# Side-chain swaps in a minibinder against a bacterial DUF1737 protein

The target is a bacterial protein containing a DUF1737 domain. Its site combines exposed strands with part of a helix and nearby loops, and the binder, a 94-residue miniprotein, meets it with its second and third helices.

Target sequence: MPKYYIKSGQIKFILDSPDETSAILAALKHYKGKGMVTGPKICVSETGFDYNDKSICDDTDKYMKKV

Starting binder: SNSNLSEEEEEKLVAKLANEIGPIHLKKLAKKVRAILKKGGSESDILDAINEAMEKILDAAEAQGVNPEIANKVASVLYDKAKAVIAKVVKEAQ

Predicted starting complex, target first:
Amino acid sequence: MPKYYIKSGQIKFILDSPDETSAILAALKHYKGKGMVTGPKICVSETGFDYNDKSICDDTDKYMKKV
Amino acid sequence: SNSNLSEEEEEKLVAKLANEIGPIHLKKLAKKVRAILKKGGSESDILDAINEAMEKILDAAEAQGVNPEIANKVASVLYDKAKAVIAKVVKEAQ
């Protein structure tokens, strides 16, 4: 499984996941109720925490409703 | 800091930093995972432990003054080693 780097606000998370969407949801589910503050965007990449135009960055609220 | 490195020079620097930073953090991670397993902890607890270790590893790599790309590559190498350590610890606990 690919390794994903997920960042949103104070969240910086690395995990193995089959795809970007699953990685985002797993990261948000993991931090739900742990007091970590997400940002307005959530970004995911296979290359690190320095995101660019090829990285997926999307509204965090789009995914929060699914967790 | 080393923006003009060749691919081979970059790989050597990443390996050097991984070897300098990794052992202490991976040993602490192994110890923490053993404790989690002894208490009947979950995969979520192990995932917390990995990411706590990776945060400290990334901080240590950045403290070397290297550019973020190199620090991320050091973190990537050490994440792979961390998975291997955890797999071994989990197998030993069975």

All structures and outcomes described here are computed, and none comes from an assay. Each step modifies the current lead, the best design so far, and is judged against it.

## The helix edge and the strand face

The first step is Ser44→Asn, in binder helix 2, where the serine hydrogen-bonds to target His30. Predicted affinity goes down, and the starting design remains the lead. The variant cannot be placed reliably on the target, so no contacts explain the loss.

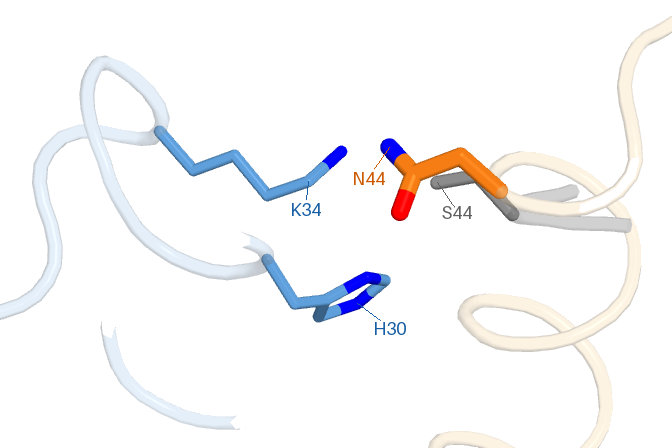
Ser44→Asn beside target His30 and Lys34, with the old side chain in gray, the new one in orange and target residues in blue. Here and below, any dashes link polar atoms that lie close in one sampled model; the description keeps to bonds found in a majority of the models.

Ala75→Leu changes a helix 3 residue that has no consistent contact with the target. The variant is probably a better binder in the model and becomes the current lead. Leucine reaches target Ile14 and Phe49, while binder Tyr79 adds contact with target Leu15. The larger side chain likely fills a hydrophobic gap that alanine leaves open.

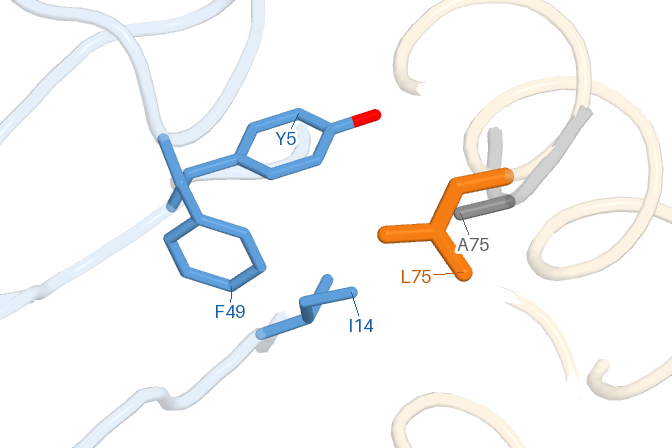
Ala75→Leu with target Tyr5, Ile14 and Phe49.

The next step combines Leu47→Lys, Asp48→Glu and Leu58→Phe in helix 2. Leu47 lies against target Phe13 and His30, Asp48 bonds to His30 and forms a salt bridge with Lys34, and Leu58 touches Phe49. The binder's modelled hold is far weaker, and the swaps are dropped. No dependable complex emerges. A positive charge near target Lys34 may be unfavorable, but the step does not isolate it.

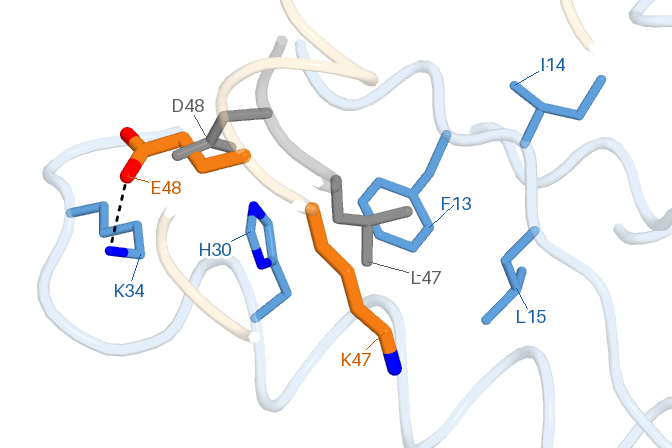
Asp48→Glu and Leu47→Lys with target Phe13, Ile14, Leu15, His30 and Lys34.

Ser44→Asp is paired with Glu69→Lys. In the current lead, Ser44 hydrogen-bonds to target His30 and Lys34, while Glu69, in helix 3, makes no lasting contact. In silico, affinity improves, and both swaps are carried forward. Asp44 keeps the His30 bond and forms a salt bridge with Lys34, whereas Lys69 stays clear of the target. Charge pairing could explain why aspartate fares better than the similarly sized asparagine, although the swaps share the credit.

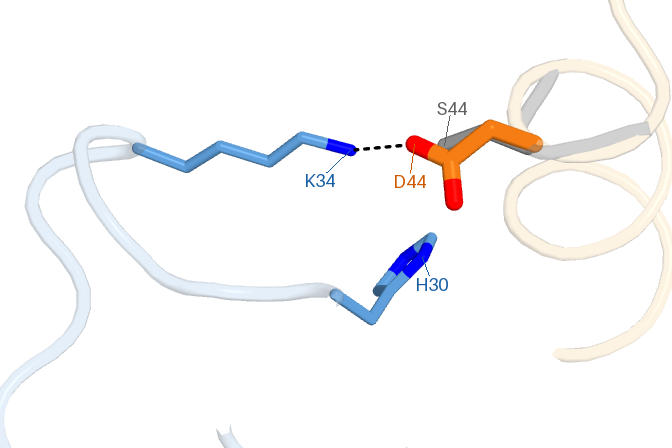
Ser44→Asp with target His30 and Lys34.

## The hydrophobic center and its neighbors

Leu58→Phe is now made alone, replacing the leucine that rests on target Phe49. Predicted binding stays about level, and leucine is retained. Phenylalanine touches the same partner, which suggests that the position accepts a ring but gains little from it.

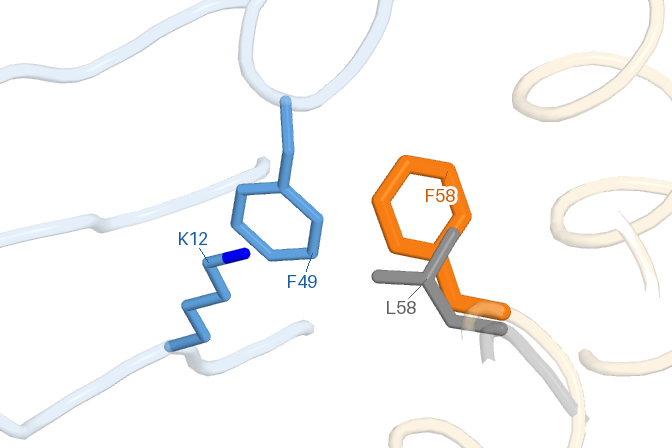
Leu58→Phe with target Lys12 and Phe49.

Tyr79→Phe removes the hydroxyl from a helix 3 residue that lies against target Lys3, Ile14 and Asp16 and hydrogen-bonds to Asp16. Predicted affinity falls, so tyrosine stays. Phenylalanine still touches Lys3 and Ile14 and reaches Leu15, but loses Asp16. The hydroxyl therefore appears to contribute something that the ring alone cannot.

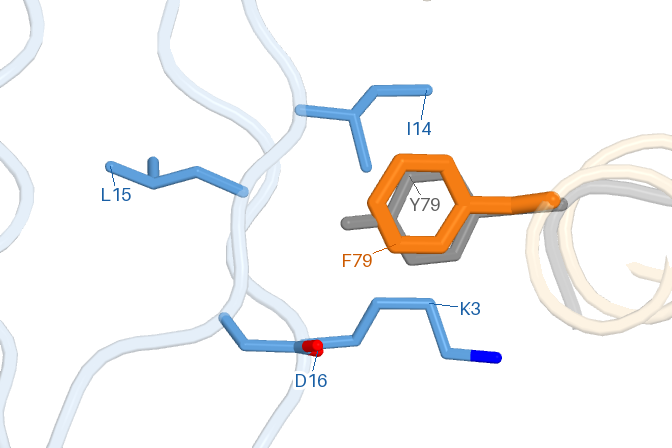
Tyr79→Phe with target Lys3, Ile14, Leu15 and Asp16.

Ala35→Lys, Asn51→Gln and Tyr79→Ser follow together. Ala35 sits in helix 1, off the interface; Asn51, in helix 2, touches target Phe13 and hydrogen-bonds to the Ile14 backbone; and Tyr79 spans Lys3, Ile14 and Asp16. The model indicates a much poorer binder, and the lead is unchanged. Lys35 makes no contact and Gln51 preserves those of asparagine, but Ser79 only grazes Ile14, and binder Ser76 loses its bonds to target Lys3. Removal of the ring is the likeliest cause.

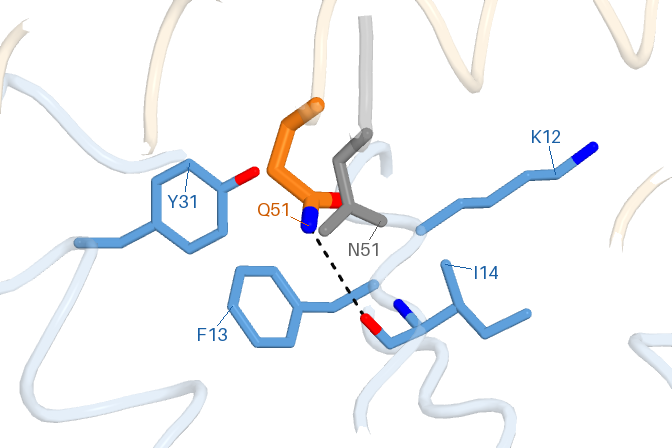
Asn51→Gln with target Lys12, Phe13, Ile14 and Tyr31.

Met54→Ile alters a helix 2 residue in contact with target Ile14. The computed hold on the target is weaker, and methionine is kept. Isoleucine still touches Ile14, so the contacts offer little explanation. A flexible, unbranched chain may simply fit this surface more closely.

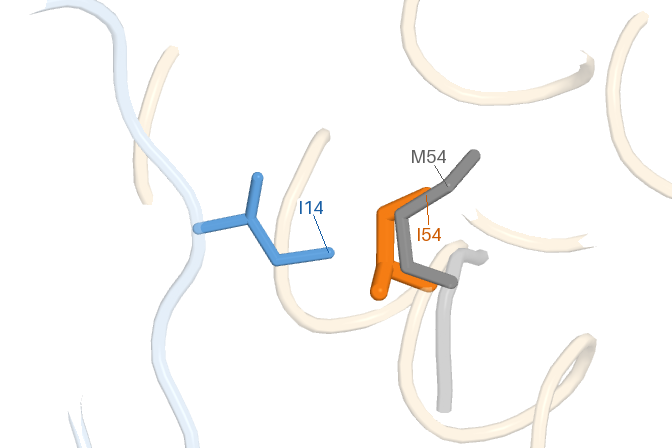
Met54→Ile with target Ile14.

## Helix 3 along the strands

This step makes Leu75→Ile, Asp80→Ala and Lys83→Tyr. Leu75 touches target Ile14 and Phe49, while Asp80 and Lys83 form salt bridges with target Lys3 and Asp16, respectively. Modelled affinity declines sharply, and none of the swaps is kept. Ile75 meets Tyr5 in place of leucine's partners, Ala80 makes no contact, and Tyr83 only brushes Asp16. Lost charge pairing and altered packing may both contribute.

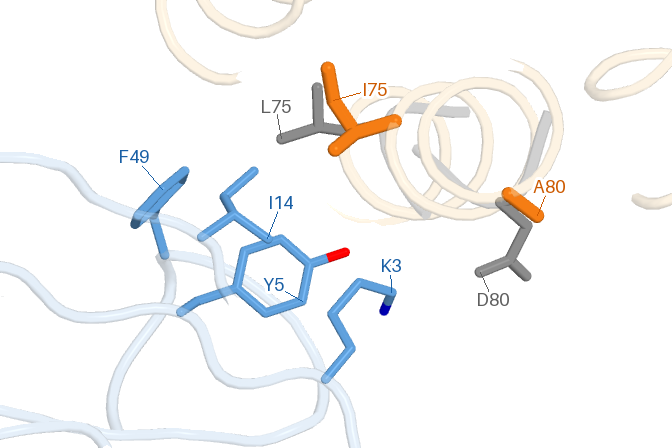
Leu75→Ile and Asp80→Ala with target Lys3, Tyr5, Ile14 and Phe49.

Met54→Phe, Leu75→Ile and Tyr79→Gln together replace residues that all touch target Ile14, with Leu75 also reaching Phe49 and Tyr79 reaching Lys3 and Asp16. Binding is predicted to drop steeply, and the current lead stands. The variant has no trustworthy bound arrangement. Reshaping so much of the surface around Ile14 plausibly spoils the fit, though no single swap can be blamed.

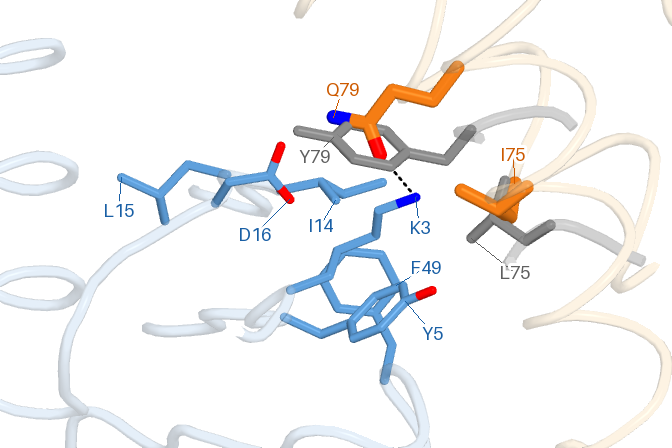
Tyr79→Gln and Leu75→Ile with target Lys3, Tyr5, Ile14, Leu15, Asp16 and Phe49.

Ser76→Val replaces a helix 3 serine that hydrogen-bonds to target Lys3 through both side chain and backbone. Predicted affinity goes down by a large margin, and serine remains. Valine touches target Tyr5 instead. Binder Leu58 and Pro68 also lose target Phe49 and Asp50, and Tyr79 loses its bond to Asp16. These scattered losses suggest that a small polar residue here helps seat the whole binder.

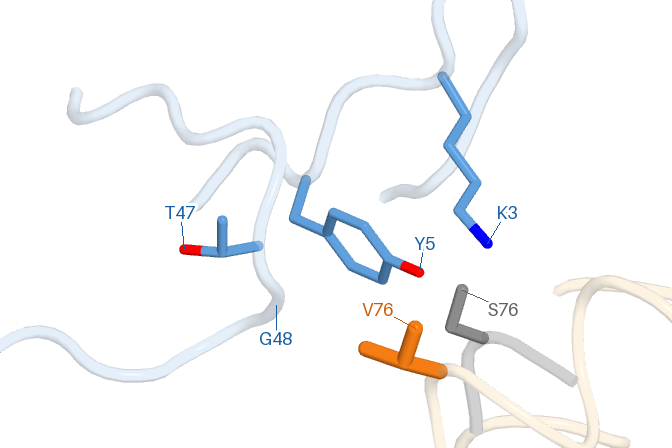
Ser76→Val with target Lys3, Tyr5, Thr47 and Gly48.

## Helix 2 beside Phe13 and Phe49

Asn2→Glu, Leu47→Gln and Asn51→Gln are introduced together. Asn2 lies in the binder's N-terminal loop without target contact, Leu47 touches target Phe13, and Asn51 touches Phe13 and bonds to the Ile14 backbone. This is probably a better binder, as modelled, and it becomes the current lead.

Gln47 contacts both Phe13 and His30, Gln51 keeps the earlier interactions, and Glu2 remains off the interface. Binder Tyr79 shifts its hydrogen bond to the backbone of target Asp16 and gains Leu15, while binder Asp80 comes close to the like charge of Asp16. Glutamine's length and neutral polar tip may suit this partly aromatic edge, but the gain belongs to the set.

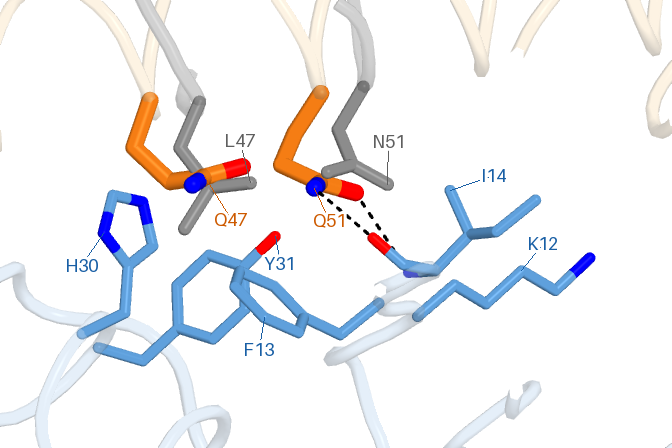
Asn51→Gln and Leu47→Gln with target Lys12, Phe13, Ile14, His30 and Tyr31.

Leu58→Phe returns alongside Lys12→Ala. Leu58 still rests on target Phe49, and the binder's Lys12, in helix 1, has no regular target contact. The predicted hold is essentially unchanged, and neither swap is adopted. Phe58 again touches Phe49 and Ala12 makes no contact, consistent with a tolerant position 58.

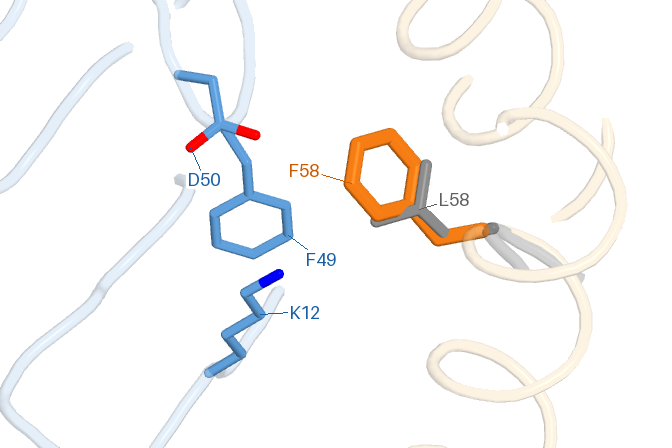
Leu58→Phe with target Lys12, Phe49 and Asp50.

## Around Lys3 and Asp16

Lys69→Ala, Ser76→Lys and Lys83→Leu all fall in helix 3. In the current lead, Lys69 touches target Tyr51, Ser76 hydrogen-bonds to Lys3, and Lys83 pairs with Asp16. In silico, affinity declines, and the swaps are discarded. Ala69 loses Tyr51, Lys76 lies against Lys3 without hydrogen bonds, and Leu83 scarcely reaches Asp16. Adjacent positive charges and the missing salt bridge are both plausible penalties.

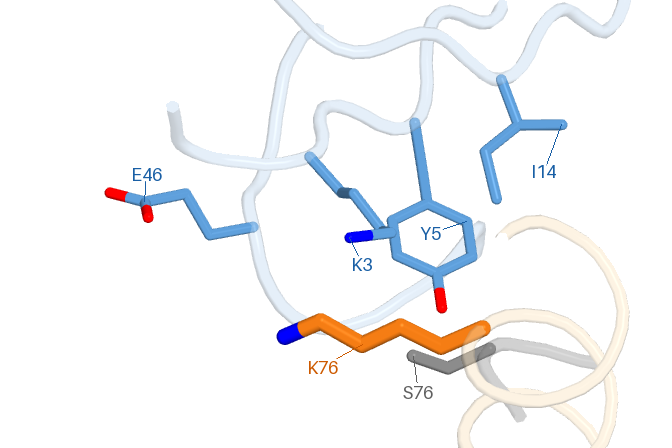
Ser76→Lys with target Lys3, Tyr5, Ile14 and Glu46.

Tyr79→Thr removes the ring that now covers target Lys3, Ile14 and Leu15, along with its hydrogen bond to the Asp16 backbone. Computed binding falls greatly, and tyrosine is retained. The model finds no convincing placement for the variant. Threonine has a hydroxyl, but is presumably too short to cover the strands or reach the same partner.

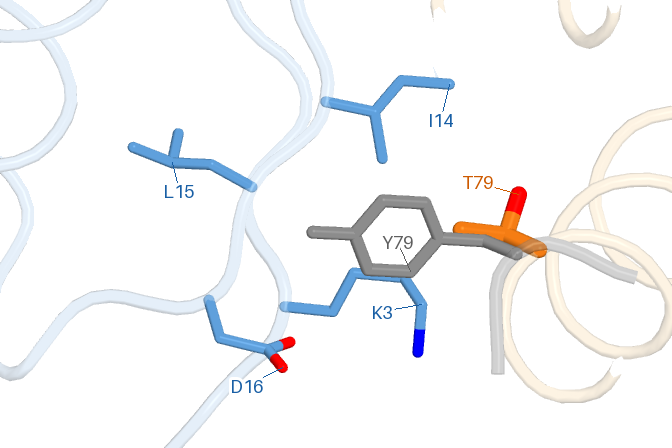
Tyr79→Thr with target Lys3, Ile14, Leu15 and Asp16.

Tyr79→Thr is then combined with Lys83→Asn, replacing both that tyrosine and the lysine salt-bridged to target Asp16. Predicted affinity is again far lower, and the lead stands. Thr79 touches only Lys3 and Ile14, Asn83 hydrogen-bonds to Asp16, and binder Ser76 loses its bonds to Lys3. The neutral bond apparently cannot offset the missing ring and charge pair.

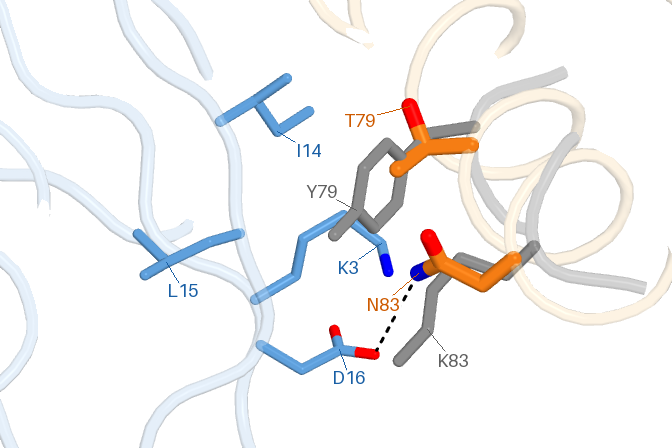
Tyr79→Thr and Lys83→Asn with target Lys3, Ile14, Leu15 and Asp16.

## The interface as a whole

The best design carries Asn2→Glu, Ser44→Asp, Leu47→Gln, Asn51→Gln, Glu69→Lys and Ala75→Leu. It is predicted to bind far better than the starting design, with a confidently modelled interface.

Its sequence is: SESNLSEEEEEKLVAKLANEIGPIHLKKLAKKVRAILKKGGSEDDIQDAIQEAMEKILDAAEAQGVNPKIANKVLSVLYDKAKAVIAKVVKEAQ

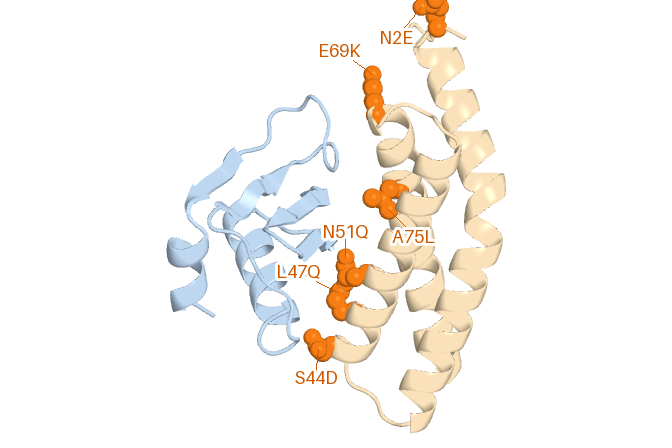
The final complex, with the target in pale blue, the binder in pale orange and side chains that differ from the start as orange spheres.

The predictions favor a hydrophobic center over target Ile14 and Phe49, supplied by binder Met54, Leu75 and either leucine or phenylalanine at 58. Position 79 is best served by tyrosine, with both its ring and its hydroxyl, and position 76 by a small hydrogen-bonding residue facing target Lys3.

Around this center, the favored design matches the target's charges. Binder Asp44 and Asp48 face His30 and Lys34, Asp80 pairs with Lys3, and Lys83 pairs with Asp16. Glutamines at 47 and 51 lie against target Phe13, and binder Asn72 bonds to the Phe49 backbone. The support for these peripheral choices comes from combined swaps or from contacts alone, so it is less direct.

The predictions argue most strongly against a short side chain at 79 and valine at 76. They also disfavor phenylalanine at 79, isoleucine at 54, asparagine at 44, and the combinations that give up the salt bridges of helix 3.